Researcher: The target is a GyrI-like domain-containing protein from a Chloroflexota bacterium: MTNDGLVRLDPIDVMYVRDVGSPGAEAFAELEAAVGLRGRRFYGVFDPRSARYRACVRRHQDDDPAGLGLRGATIAGGLYATERLRGDYDELIARIAPTFEAMVARHGGDPARPSIEFYRRHDEIVLYLPVSES

The starting binder is a nanobody: QVQLVESGGGVVQPGRSLRLSCAASGFTSSNDVIGWYRQAPGKQRELVASILVLYDLINYADSVKGRFTISRDNSKNTMYLQMNSLKPEDTAVYYCAKQEVGNKIGGNTYWGQGTQVTVSS

Folding the sequences together gives this model.
Amino acid sequence: MTNDGLVRLDPIDVMYVRDVGSPGAEAFAELEAAVGLRGRRFYGVFDPRSARYRACVRRHQDDDPAGLGLRGATIAGGLYATERLRGDYDELIARIAPTFEAMVARHGGDPARPSIEFYRRHDEIVLYLPVSES
Amino acid sequence: QVQLVESGGGVVQPGRSLRLSCAASGFTSSNDVIGWYRQAPGKQRELVASILVLYDLINYADSVKGRFTISRDNSKNTMYLQMNSLKPEDTAVYYCAKQEVGNKIGGNTYWGQGTQVTVSS
């Protein structure tokens, strides 16, 4: 067991279009059209139990999900392993899957909670893998 | 590119068994959901069994639990579906599939060409 690269997250209130079973790009495009890009934080959220993906945007206090045609949800808080990916966007996308694999190998993962992709900047993605608190 | 080829389908009597194979070529990511789907005439394609590779997490449709078993042999890049106690309602074209876990740009889903399973007396 290692504590390296662990963080405790607060719950994150988000809005999303729908659960998808395959590529998130269409759902992200719809979400971006509904809320715009400026001042927004976007997350990919994958639930391993259902194999469903959510394209999410952080909910601001003034947001009305129903008025935007969006659904509300909360990403659970708790203990997560984290990895920061920086570089060319296409290379970063290709690194997401193998990075999560390495994180599971080091920390074990908690399949009861979803994994998170935080698209912080065009050249920066932060990955969060839920881990058990034992 | 990823290619999936099913084999092992056929015509069998109720109560008998079949074993389907899905040979994969190309690279397989640890985040993939791999599995079997089926489509009966006039119906939508439905999940039969899947493995989330990252956690080796297996799911079955309720209609096949206890009768079907999904497995894989990583050394051969091959996935299997053992189908026991077959019923007429299992008659369908069976497809193997590989679903890349999505991200902002997306993830592709790859389908095999399908193999027919017919259960009739």

Where do they meet?

Modeller: CDR1 lies against the target's helical residues A97 and E101, while CDR2 covers its F46, P48, F100 and V104. CDR3 reaches the target's G21, F28, E32, Y89, I93 and Y119. Numbering runs sequentially along each chain, with no antibody scheme. All structures and effects on binding here are computed, and none is measured.

Researcher: What do N31M and Q99R do together?

Modeller: That design ranks better and becomes the parent sequence, the base for further changes. In CDR1, N31 touches only the target's A97, whereas methionine also reaches its F46 and F100. In CDR3, arginine keeps glutamine's hydrogen bond to the target's G21 backbone and adds one to its A51 backbone. Either the nonpolar packing or the extra bond could help, but their effects cannot be separated.

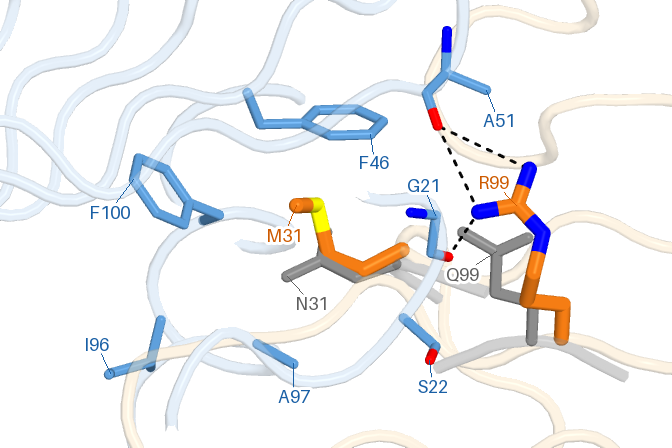
N31M and Q99R near target G21, F46, A51, A97 and F100, with old side chains gray, new ones orange and target residues blue. In every panel, a dashed line is a polar contact in that particular model; the text goes by what most predictions agree on, which may be fewer bonds.

Researcher: What about I105F in CDR3?

Modeller: Predicted binding is essentially unchanged, so isoleucine stays. Both side chains rest against the target's Y89 and I93. The ring also reaches its Y119, with no evident benefit.

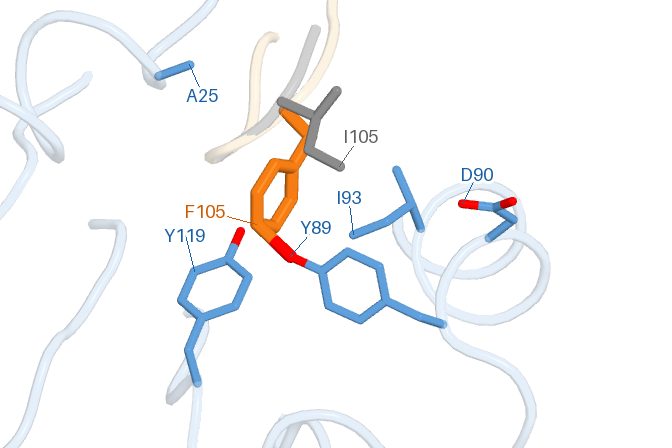
I105F near target Y89, I93 and Y119.

Researcher: And I105W?

Modeller: It ranks about level with the parent sequence and is not kept. Tryptophan retains the packing on target Y89 and I93 and adds a hydrogen bond to that tyrosine. Isoleucine seems to cover this patch adequately already.

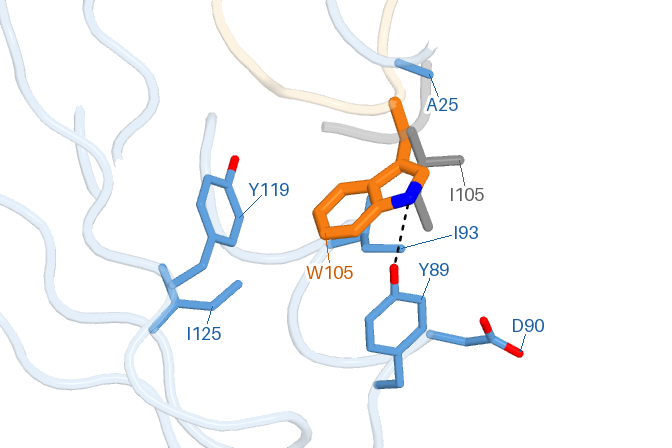
I105W near target Y89, I93 and Y119.

Researcher: How does M31R fare in CDR1?

Modeller: It is predicted to bind about equally well, and methionine remains. Arginine still lies against the target's A97 and F100, but trades contact with its F46 for a salt bridge to its E117. The gain and loss may cancel.

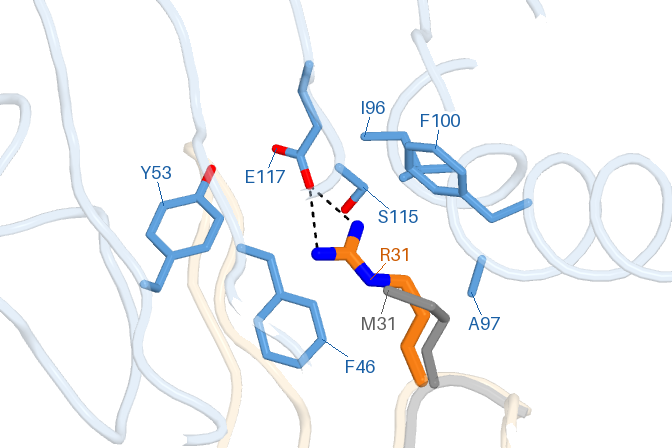
M31R near target F46, A97, F100 and E117.

Researcher: In CDR2, what does L52Q do?

Modeller: The ranking hardly moves, so the parent sequence stands. Glutamine meets the target's F46 and P48 just as leucine does, suggesting that a neutral polar side chain of similar size is tolerated.

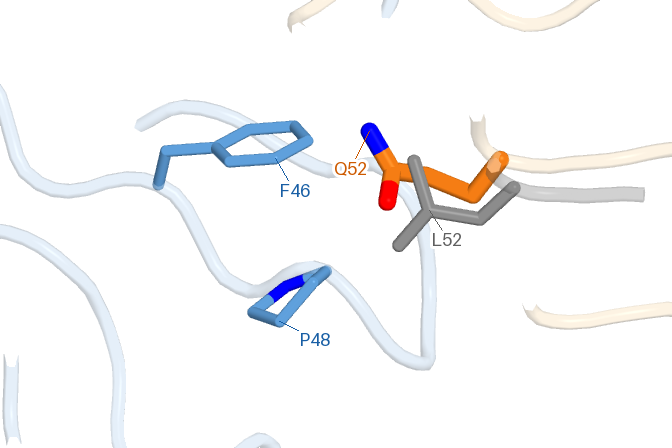
L52Q beside target F46 and P48.

Researcher: Suppose N59D in CDR2 is combined with K104F in CDR3.

Modeller: Predicted binding is reduced, and neither is kept. The binder's N59 only grazes target R49, and aspartate has no lasting contact. The binder's K104 lies along target F28 and Y119 and forms a salt bridge with E32. Phenylalanine adds packing on target Y89 and I93 but cannot pair with a charge. That may be the cost, though N59D could contribute.

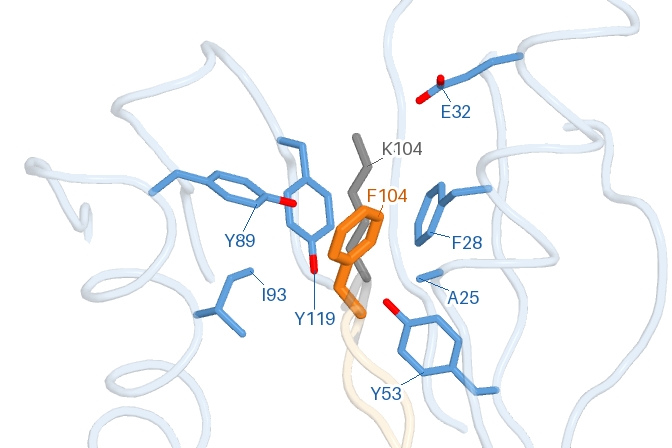
K104F near target F28, E32, Y89, I93 and Y119.

Researcher: What happens with Y55F in CDR2?

Modeller: It ranks worse, so tyrosine stays. Both rings contact the target's loop residues P48, G109 and P111. Phenylalanine also touches target V104, and binder S30 gains a hydrogen bond to target E101. The hydroxyl appears to matter, but these contacts do not explain why.

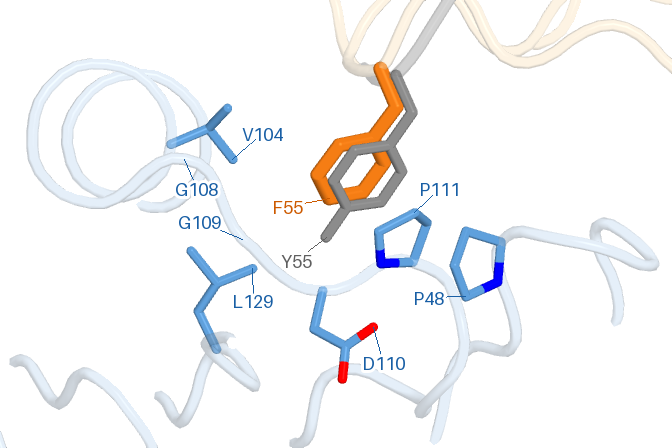
Y55F near target P48, V104, G109 and P111.

Researcher: And L52F?

Modeller: This design is predicted to bind better and becomes the parent sequence. The partners are still target F46 and P48, but a broad aromatic face may fit those two rings more fully than leucine or glutamine does. Elsewhere, binder S30 gains a hydrogen bond to target E101, and binder N103 comes against target I93.

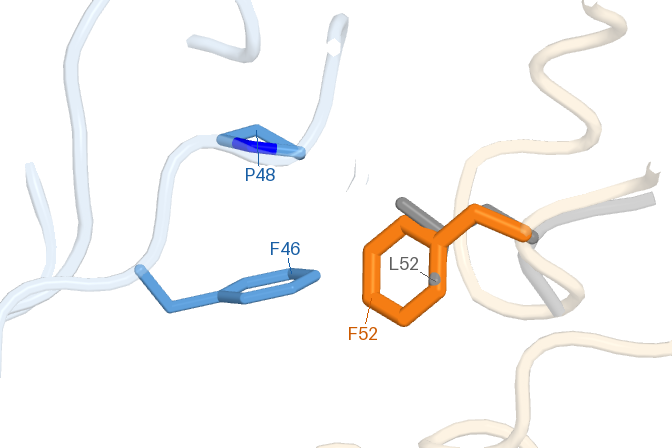
L52F beside target F46 and P48.

Researcher: What does F52K do at that position?

Modeller: It ranks far worse, and phenylalanine is retained. Lysine leaves the target's F46 and P48 for its R49, S50 and A51, while binder S29 and S30 lose their hydrogen bonds to target E101. A charged tip probably suits the nonpolar patch poorly, even though neutral glutamine is tolerated.

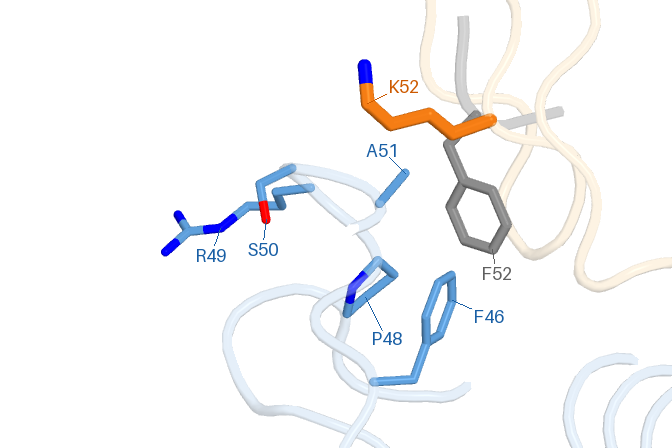
F52K near target F46, P48, R49, S50 and A51.

Researcher: Back in CDR3, how about K104W?

Modeller: It is predicted to bind worse and is dropped. Tryptophan keeps contact with target F28 and Y119 and adds L37, F42 and Y89. However, lysine's salt bridge to target E32 and backbone hydrogen bond to target A25 disappear, along with some CDR1 contacts to target E101. The added nonpolar surface apparently does not repay those losses.

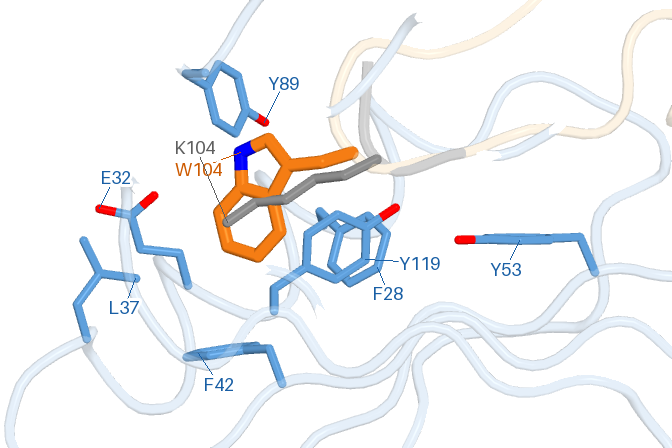
K104W near target F28, E32, L37, F42, Y89 and Y119.

Researcher: And L54V in CDR2 together with K104L?

Modeller: Predicted binding is greatly reduced, so both are discarded. Binder residue 54 touches target V104 either way. At binder position 104, leucine lies against the target's F28, Y53, E117 and Y119, lacks the E32 salt bridge, and moves its backbone bond from target A25 to G24. Binder N59, N103 and I105 also lose contacts. The penalty cannot be assigned to one change.

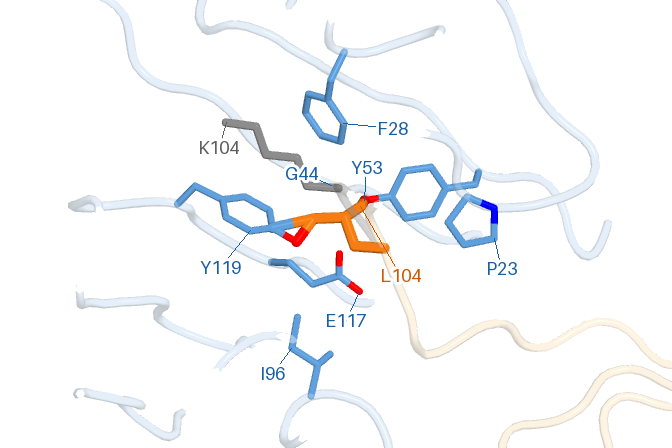
K104L near target F28, Y53, E117 and Y119.

Researcher: What is the effect of G102N in CDR3?

Modeller: The design ranks worse, and glycine stays. Glycine only skims the target's P23, Y53 and E117, and asparagine is similarly marginal against its P23, I93 and E117. The contacts say little, but the loop may need glycine's small size or backbone freedom.

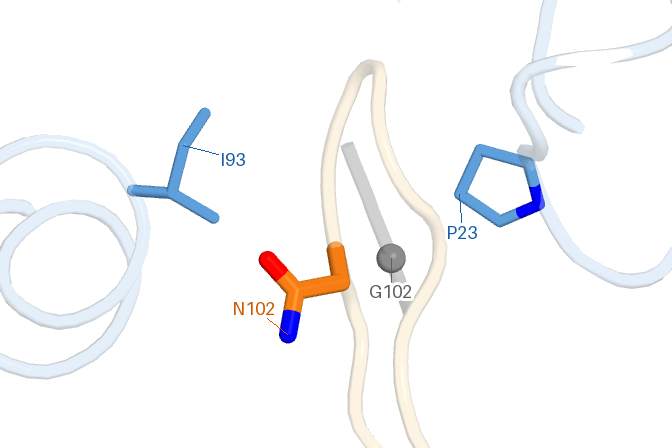
G102N near target P23 and I93.

Researcher: What about G102V with G107I in the same loop?

Modeller: That pair is predicted to bind far worse and is not carried forward. Valine just brushes target E117. Binder G107 makes backbone hydrogen bonds with target S22 and P23, which isoleucine loses, and some CDR1 contacts to target E101 go too. Branched side chains may distort the loop, though neither change is isolated.

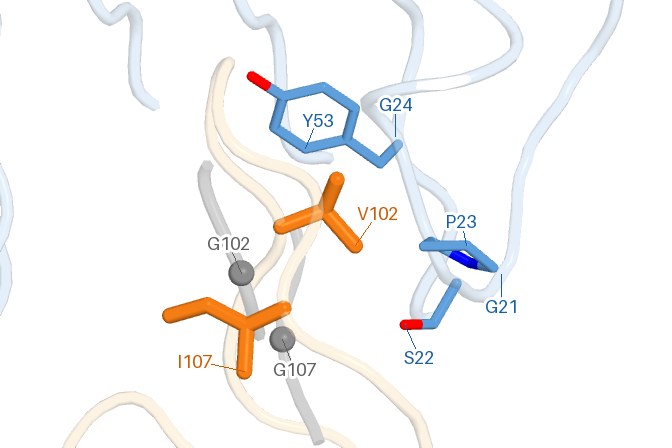
G102V and G107I near target S22, P23 and Y53.

Researcher: How does K104F do on its own?

Modeller: It ranks worse, leaving the parent sequence in place. The ring now sits against target V20, G24, F28 and Y53, without lysine's salt bridge or its backbone bonds to target A25 and Y119. Aromatic packing again seems a poor substitute for those polar links.

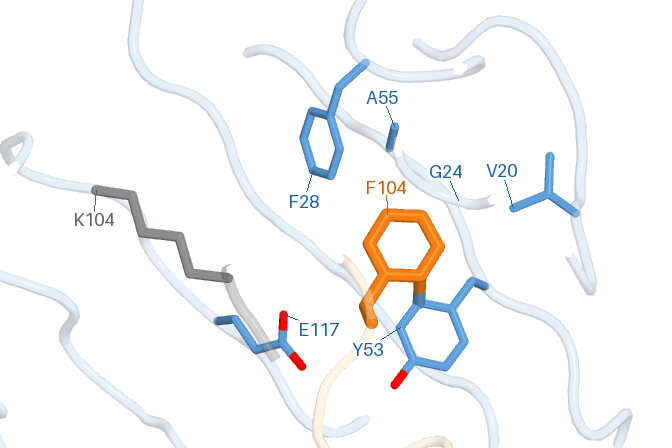
K104F near target V20, G24, F28 and Y53, with the old binder laid onto the new pose.

Researcher: And K104R?

Modeller: Predicted binding is about unchanged, so arginine is not adopted. It loses the backbone bond to target A25 but preserves the contacts with target F28, Y119 and E32. This suggests that a large side chain is acceptable here if it can form the salt bridge.

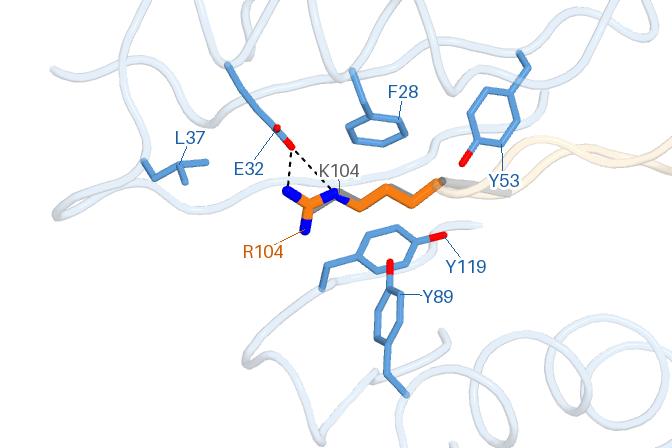
K104R near target F28, E32 and Y119.

Researcher: What does K104G do?

Modeller: Predicted binding is improved, and this becomes the parent sequence. Glycine gives up the salt bridge and makes only glancing contacts. Its neighbour I105 takes over lysine's packing on target F28 and Y119 and the backbone bonds to target A25 and Y119. Binder G102 gains a backbone bond to target A97 and binder V33 meets target F46, although binder N103 leaves target I93 and I96. Glycine plausibly lets CDR3 settle into an arrangement that no longer needs the salt bridge.

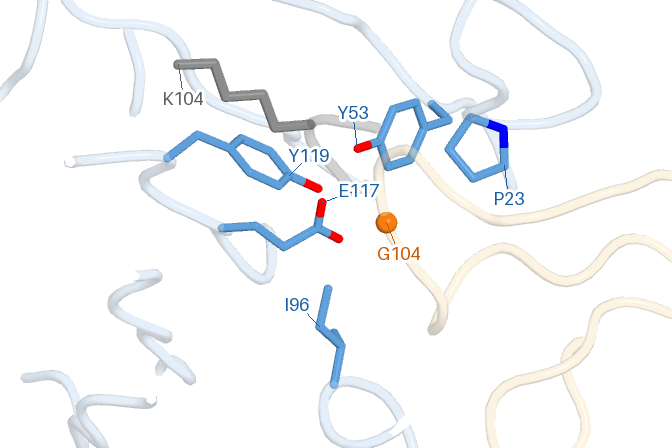
K104G near target P23, Y53, I96, E117 and Y119, with the old binder laid onto the new pose.

Researcher: Which design ranks highest overall?

Modeller: The one carrying N31M, L52F, Q99R and K104G, which ranks far better than the start and has a confidently predicted interface: QVQLVESGGGVVQPGRSLRLSCAASGFTSSMDVIGWYRQAPGKQRELVASIFVLYDLINYADSVKGRFTISRDNSKNTMYLQMNSLKPEDTAVYYCAKREVGNGIGGNTYWGQGTQVTVSS

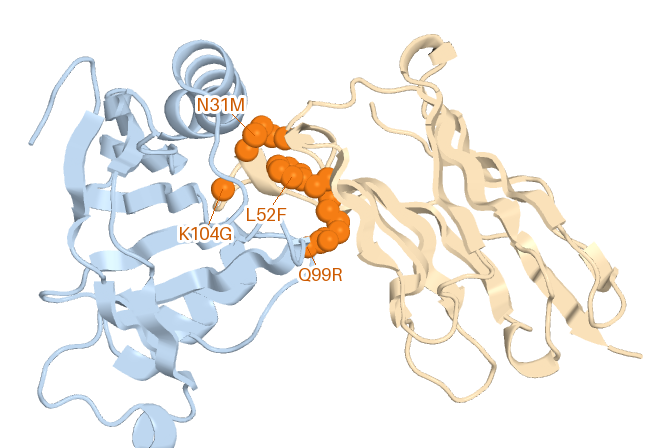
The whole final complex, with the target pale blue, the binder pale orange and side chains that differ from the start as orange spheres.

Researcher: So what does this target want from a binder?

Modeller: The predictions favor phenylalanine at binder position 52, over target F46 and P48, and tyrosine at 55, against target P48, G109 and P111. Binder M31 and R99 are favored as a pair, one packing on target A97 and F100 and the other bonding to the backbone of target G21 and A51. Binder S29 and S30 supply hydrogen bonds to target E101.

In CDR3, the predictions favor glycine at 102 and 104, and possibly 107, with nonpolar I105 against target F28, I93 and Y119. Larger rings at 105 bring no gain while lysine occupies 104. The predictions argue against lysine at binder position 52, removing the hydroxyl at 55, and bulky nonpolar residues at 104, even when those touch more of the target.